Scientist: How does a small binder grip a surface where tyrosine, alanine and leucine lie among charged side chains, flanked by a lysine-bearing loop and an acidic tail? The target is a ferritin-like protein from Lactobacillales.

Target: MKYTATKETLNQLVADLSQMAMVIHQTHWYMRGTNFLKLHPLMDDLMDEINDQLDVISERLLALDGHPFSTLAEMAANTKIKDWPGNFDKTTPERLAHLVDGYRYLAALYQHGIEVSDTEKDYSTQDIFIGFKTAIEKKIWMLQAELDQAPEIDA

Starting minibinder: GKKPLTPAQQRALERGENEDKSWAQRLQAAAKLIADLGTGYTFEQLIDKDNPDAMKNFFKDVRKNYEVQ

Predicted complex (target, then binder):
């Protein structure tokens, strides 16, 4: 089957982008504290970007005759992003660090996608993965800067 | 003799072995080393929830098989 590893990676991303969107929603809902008026609306932008990536990823998988995960049960069973139940006891820095960790995982998964699509010669899908990895790394840099920490992307 | 790691690969190994780093930070380090070193490990093995020791074993094998400073 052509593009087998690429299509598996696309579907792993469907589950993980879906869970990441929920993590950002949770941050949006439960966040309190310093910089709330600035950071709360930022979560809307982050959700929009993750949902835009999900749309592109799932539609590419469909274009390759794939079968995207499409129920909450399938997302939960396949995502590698762990549940982190919402509550009001987390600080804003703790919540932002948790978002960064999710973005770092997504960057690693996109890098893996670049490599398997290169091997399988699916350069059109590879182009999508390259662009989205760049966008994810920009979010890592910005959130780490909010935490007064280096991006640590190339270490 | 063993082949030395490049400075970038050495930093990735140290990051992956650092217990103060998050799982995702250690995974990024492992993915770089998999791409560079031809270790026989796959990314899928490292993220497999049913194999929680895979990443630790990966870094142990890199340290064993390469010259580290």
């Amino acid at each position: 089957m052509k593009y087998t590893a690429t299509k598996e990676t696309l579907n792993q991303l469907v589950a993980d982008l879906s869970q990441m969107a929920m993590v950002i929603h949770q941050t949006h809902w439960y966040m309190r504290g310093t910089n709330f008026l600035k950071l709360h609306p930022l979560m809307d932008d982050l959700m929009d970007e993750i949902n835009d990536q999900l749309d592109v990823i799932s539609e590419r998988l469909l274009a390759l005759d794939g079968h995207p995960f499409s129920t909450l049960a399938e997302m939960a069973a396949n995502t590698k992003i762990k549940d982190w139940p919402g509550n009001f006891d987390k600080t804003t820095p703790e919540r932002l660090a948790h978002l960064v960790d999710g973005y770092r995982y997504l960057a690693a998964l996109y890098q893996h996608g670049i490599e398997v699509s290169d091997t399988e010669k699916d350069y059109s899908t590879q182009d999508i993965f390259i662009g989205f990895k760049t966008a994810i790394e920009k979010k890592i840099w910005m959130l780490q800067a909010e935490l007064d920490q280096a991006p640590e992307i190339d270490a | 003799g063993k082949k030395p790691l490049t400075p970038a690969q050495q930093r990735a190994l140290e990051r992956g072995e650092n217990e103060d780093k998050s799982w995702a930070q250690r995974l990024q380090a492992a993915a770089k080393l998999i791409a560079d070193l031809g270790t026989g490990y796959t990314f899928e093995q490292l993220i497999d929830k049913d194999n929680p020791d895979a990443m630790k074993n990966f870094f142990k094998d890199v340290r064993k098989n390469y010259e580290v400073q």

Colleague: It has to cover the nonpolar parts while accommodating the charges. All structures and binding effects here come from computation, not measurement. The binder has 69 residues, so any higher number belongs to the target.

Scientist: The first round combines Trp23→Tyr, Ala35→Thr and Ile47→Trp. In the starting design, our reference, Trp23 rests on the target's Tyr105, Ala35 grazes Glu115 and Ile47 lies against Lys80.

Colleague: It ranks far worse, with no reliable placement on the target. A smaller ring at 23 or crowding at 47 could be responsible, but the substitutions can't be separated.

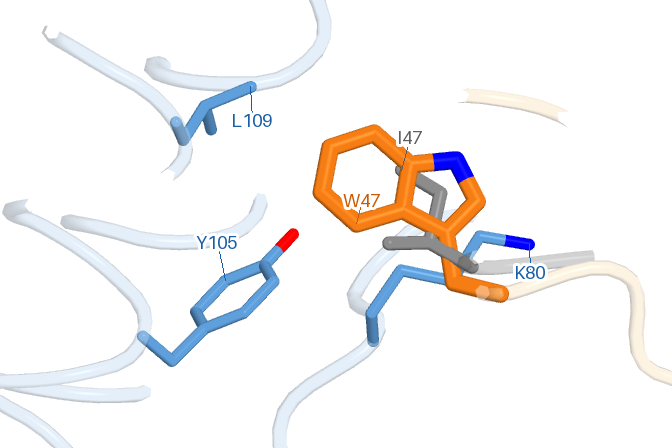
Ile47→Trp near Lys80, Tyr105 and Leu109, with the old side chain gray, the new one orange and target residues blue. These views use one predicted model apiece and draw its polar contacts as dashes; the description keeps to bonds found in a majority of the models.

Scientist: What about Arg15→Lys, in the first helix? The arginine touches Ala155, at the target's tail.

Colleague: The ranking is about the same, so the reference stays. Lysine only brushes Glu152 and Ala155, but keeping a long, positive side chain may suffice.

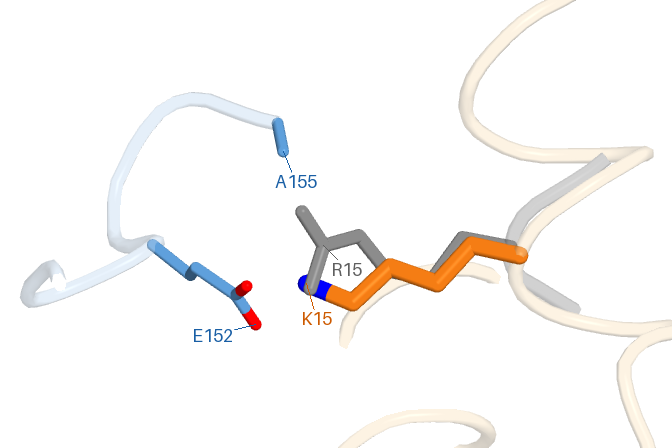
Arg15→Lys beside the target's Glu152 and Ala155.

Scientist: Next come Ala24→Trp, Gln25→Phe and Ile47→Glu. Ala24 sits against Asp101, Arg104 and Tyr105. Gln25 leans on Arg104 and hydrogen-bonds to Glu152, while Ile47 meets Lys80.

Colleague: The modelled interaction gets far weaker, and no dependable pose emerges. Tryptophan may not fit alanine's space, and phenylalanine cannot make glutamine's hydrogen bond, though neither is tested alone.

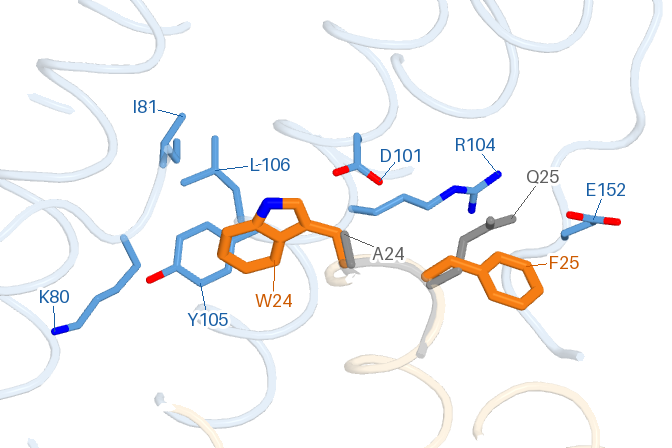
Ala24→Trp and Gln25→Phe laid onto the earlier pose, near the target's Asp101, Arg104, Tyr105 and Glu152.

Scientist: And Glu44→Pro, in the third helix? The glutamate hydrogen-bonds to the target's His112.

Colleague: That ranks better and becomes the reference. Proline packs against His112, Gln28 gains a hydrogen bond to Arg104, and Ile47 reaches Tyr105, although the Lys21–Glu152 salt bridge and some Ala24 packing go. Proline often suits the start of a helix, and its ring may fit against histidine well.

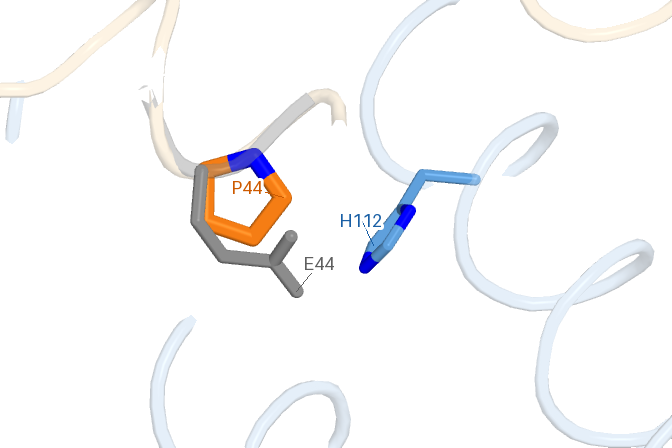
Glu44→Pro beside the target's His112.

Scientist: Now take Arg15→Leu, Leu27→Gly and Ile47→Tyr. Arg15 currently pairs with Glu152 and touches Ala155, Leu27 covers Tyr105 and Ala108, and Ile47 contacts Lys80 and Tyr105.

Colleague: Together they rank worse. Tyr47 keeps both partners and adds a hydrogen bond from its backbone to Lys80, but Leu15 and Gly27 lose steady contact. Those losses probably matter, and glycine may also loosen the second helix.

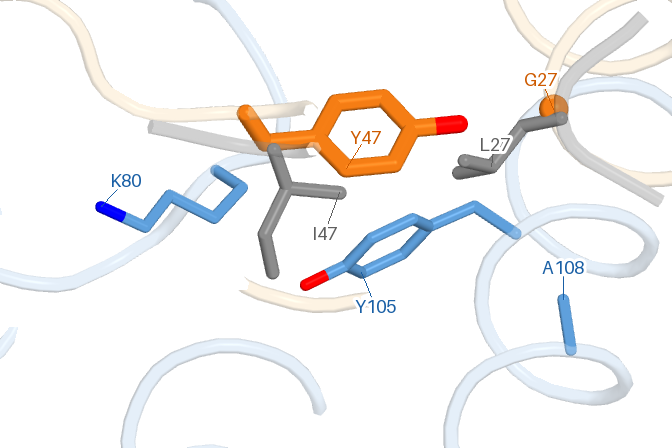
Ile47→Tyr and Leu27→Gly near the target's Lys80, Tyr105 and Ala108.

Scientist: How about Arg15→Asp, Gln25→Glu and Pro44→Ala? Arg15 and Gln25 both engage Glu152, and Pro44 rests on His112.

Colleague: This design ranks far worse and has no trustworthy pose. Adding acids near the acidic tail plausibly causes repulsion, though losing proline could contribute.

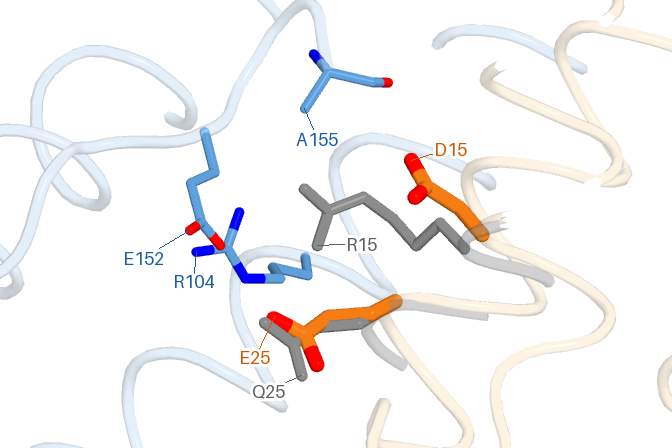
Gln25→Glu and Arg15→Asp near the target's Arg104, Glu152 and Ala155.

Scientist: What does Ala35→Ser do? That second-helix alanine just skims Gln111 and Glu115.

Colleague: The modelled interaction is essentially unchanged, and alanine stays. Serine hydrogen-bonds to Glu115, but at the interface's edge that may merely replace a bond to water.

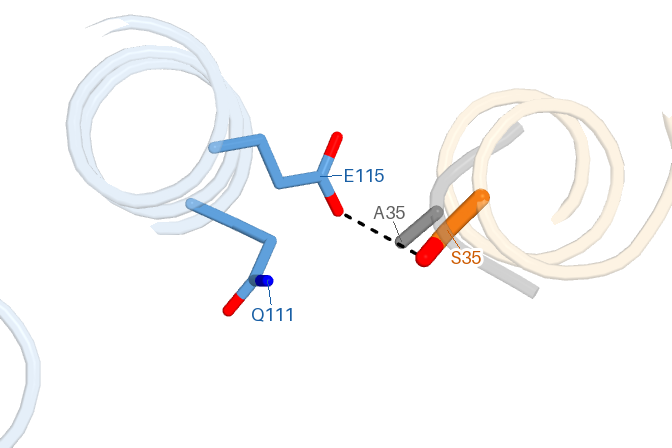
Ala35→Ser near the target's Gln111 and Glu115.

Scientist: Then there's Lys49→Asp, in a binder loop, where the lysine lies against the target's Lys80.

Colleague: The modelled interaction gets stronger, giving a new reference. Aspartate forms salt bridges with Lys80 and Lys82. Replacing like charges with opposite ones apparently outweighs the loss of Arg15's bridge to Glu152.

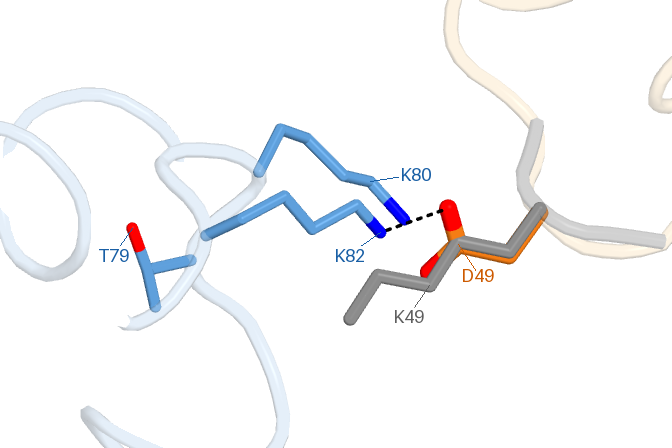
Lys49→Asp beside the target's Thr79, Lys80 and Lys82.

Scientist: Consider Ala8→Val, Ser22→Asp and Gln25→Leu. Ala8 grazes Ala155, Ser22 hydrogen-bonds to Asp101, and Gln25 does likewise to Glu152.

Colleague: The combination ranks worse. Val8 only brushes Asp154, Asp22 puts negative charge beside Asp101, and Leu25 packs on Arg104 and Glu152 without the hydrogen bond. Arg15 and Gln28 gain contacts with Glu152, but these seem not to repay the repulsion and lost bonds.

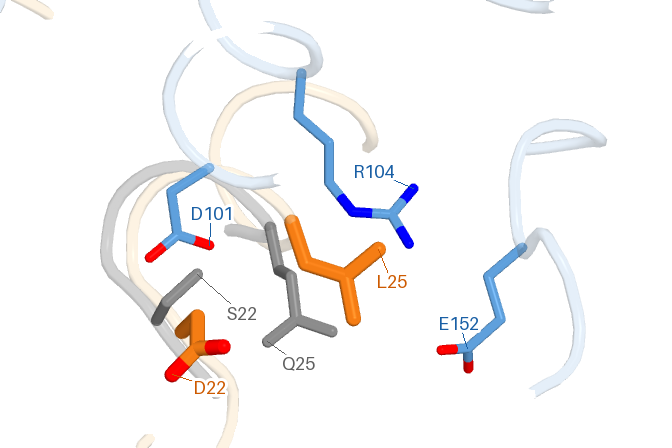
Gln25→Leu and Ser22→Asp near the target's Asp101, Arg104 and Glu152.

Scientist: And Ala12→Leu, in the first helix? The alanine scarcely reaches Ala155.

Colleague: It ranks better and is carried forward. Leucine settles against Ala155, Arg15 hydrogen-bonds to the Asp154 backbone, and the Lys21–Glu152 bridge returns. The longer nonpolar side chain likely helps hold the tail in place.

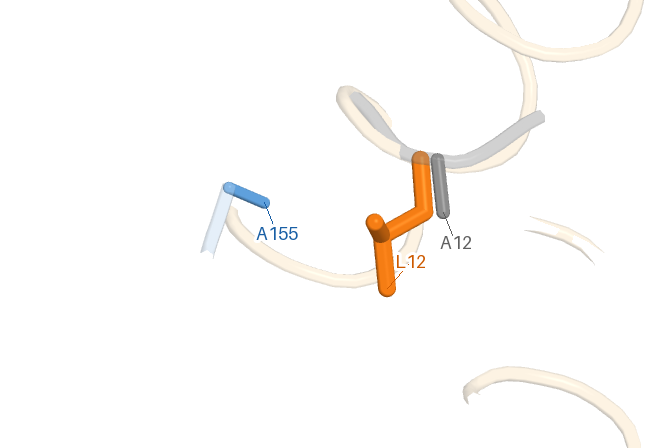
Ala12→Leu beside the target's Ala155.

Scientist: What of Lys64→Glu, in the fourth helix? The lysine has no lasting contact with the target.

Colleague: The ranking hardly moves, and the reference stands. Glutamate makes no lasting contact either, so this charge is probably too distant to matter.

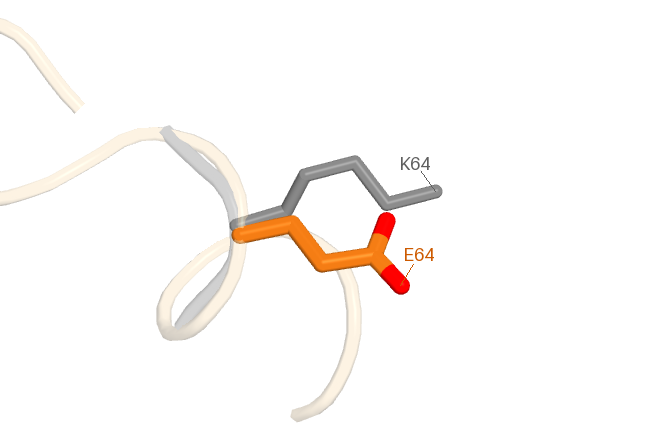
Lys64→Glu, with no target residue close enough to draw.

Scientist: Another round joins Arg11→Ile, Ile34→Leu and Glu67→Lys. Arg11 touches Ala155 and hydrogen-bonds to its backbone, Ile34 skims Glu115, and Glu67 has no steady partner.

Colleague: The modelled interaction gets stronger, so all three are kept. Ile11 still packs on Ala155, Leu34 and Lys67 hold no steady contact, and Ala31 now meets Gln111. Nonpolar cover may suit Ala155, but no single substitution can take the credit.

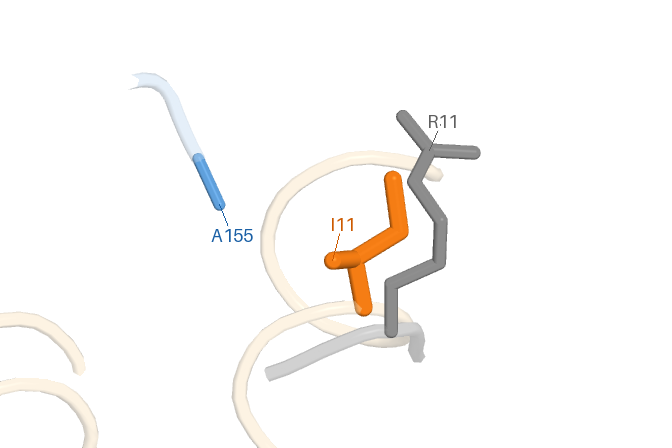
Arg11→Ile beside the target's Ala155.

Scientist: How do Glu14→Ala, Lys32→Met and Asp36→Glu fare? Only Lys32 has a steady partner, hydrogen-bonding to the Ile153 backbone.

Colleague: They rank better and enter the reference. Met32 only grazes Ile153 and the other two stay clear, so the contacts don't explain it. Alanine, methionine and glutamate all favor helices, which might steady the binder.

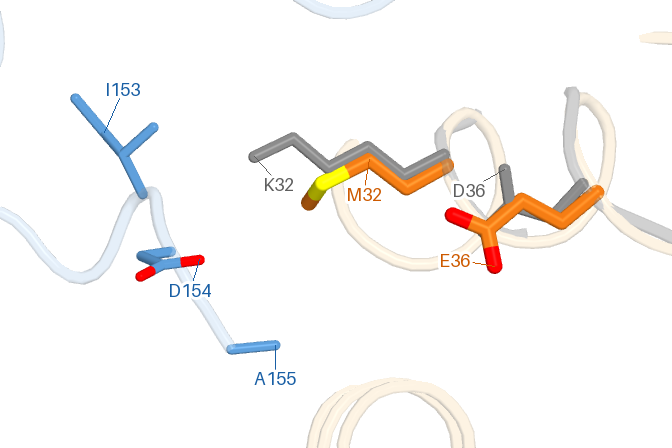
Lys32→Met and Asp36→Glu near the target's Ile153, Asp154 and Ala155.

Scientist: Suppose we take Arg15→Ser, Leu27→Ile and Met32→His. Arg15 holds the Asp154 backbone, Leu27 spans Tyr105 and Ala108, and Met32 brushes Ile153.

Colleague: The modelled interaction gets weaker. His32 and Gln28 gain hydrogen bonds to the tail's backbone, but Ser15 loses contact and Ile27 retains only Tyr105. The Lys21 bridge and some Ile11 and Gln25 packing also go, so the losses probably outweigh the new bonds.

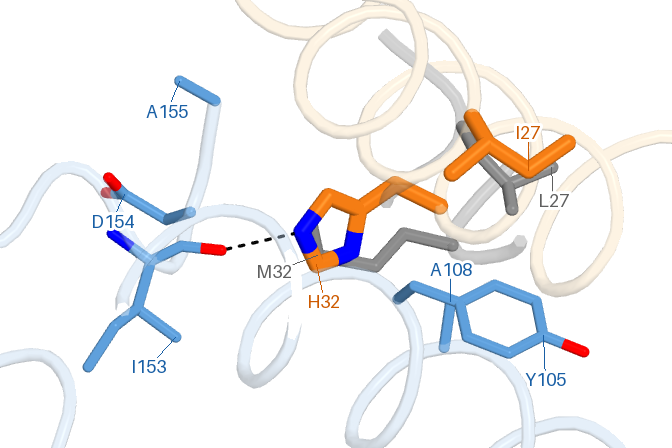
Leu27→Ile and Met32→His near the target's Tyr105, Ala108, Ile153 and Asp154.

Scientist: What happens with Asp49→Tyr? The aspartate bridges Lys80 and Lys82.

Colleague: It ranks far worse. Tyrosine hydrogen-bonds to the Lys80 backbone and lies on Lys82, but both salt bridges vanish. The binder shifts, bringing Glu36 near the like-charged Glu115 and costing Ile11, Leu12 and Arg15 their hold on the tail. The negative charge seems to anchor the pose.

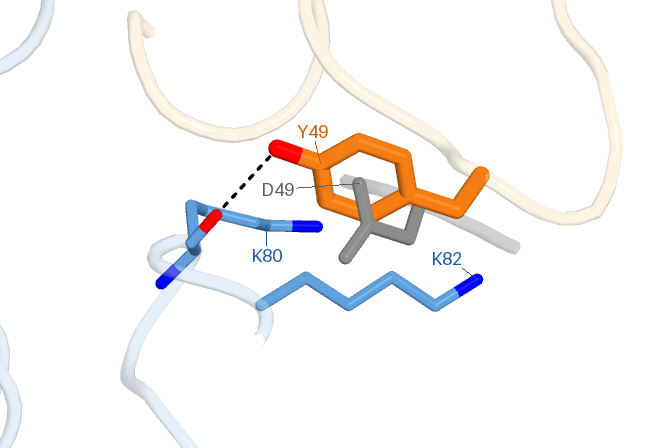
Asp49→Tyr near the target's Lys80 and Lys82, with the old binder laid onto the new pose.

Scientist: And Leu27→Val, where leucine packs against Tyr105 and Ala108?

Colleague: The modelled interaction gets weaker, so leucine stays. Valine hardly reaches either residue, and Gln25 and Ala31 lose contacts too. Leucine's reach and shape probably fit best, consistent with the glycine and isoleucine rounds.

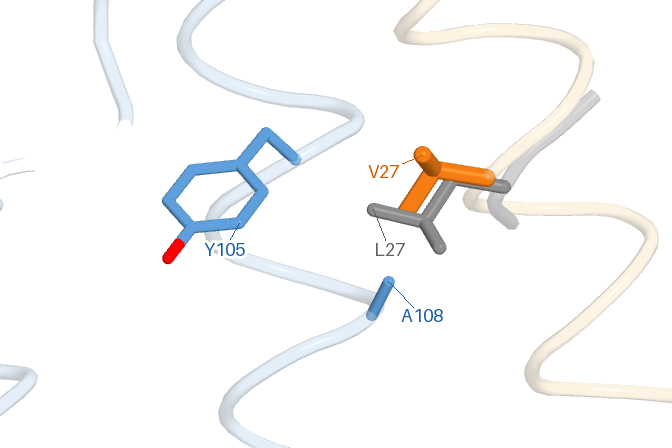
Leu27→Val beside the target's Tyr105 and Ala108.

Scientist: Which design is best overall?

Colleague: The reference carrying Arg11→Ile, Ala12→Leu, Glu14→Ala, Lys32→Met, Ile34→Leu, Asp36→Glu, Glu44→Pro, Lys49→Asp and Glu67→Lys. It ranks far better than the start, with a confidently predicted interface.

Final design: GKKPLTPAQQILLARGENEDKSWAQRLQAAAMLLAELGTGYTFPQLIDDDNPDAMKNFFKDVRKNYKVQ

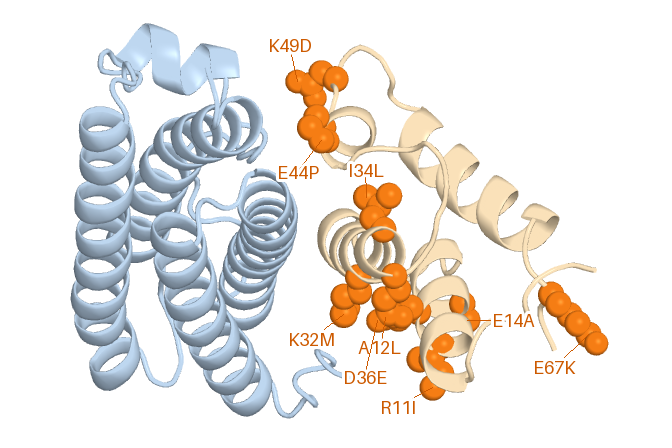
The final complex, with the target pale blue, the binder pale orange and side chains that differ from the start as orange spheres.

Scientist: So what does this target want from a binder?

Colleague: The predictions favor a nonpolar center, with the binder's Trp23, Leu27, Phe43 and Ile47 covering the target's Tyr105, Ala108 and Leu109, and Pro44 against His112. They favor an acid at 49 facing Lys80 and Lys82, and leucine at 12 on Ala155, with Ile11 alongside. The best design also keeps a small Ala24, hydrogen-bonding Ser22, Gln25 and Gln28, and positive Arg15 and Lys21 by the tail.

They argue against shortening Leu27 or losing the negative charge at 49. Less certainly, since those substitutions come in groups, they discourage bulk at 24 and acids facing Asp101 or Glu152.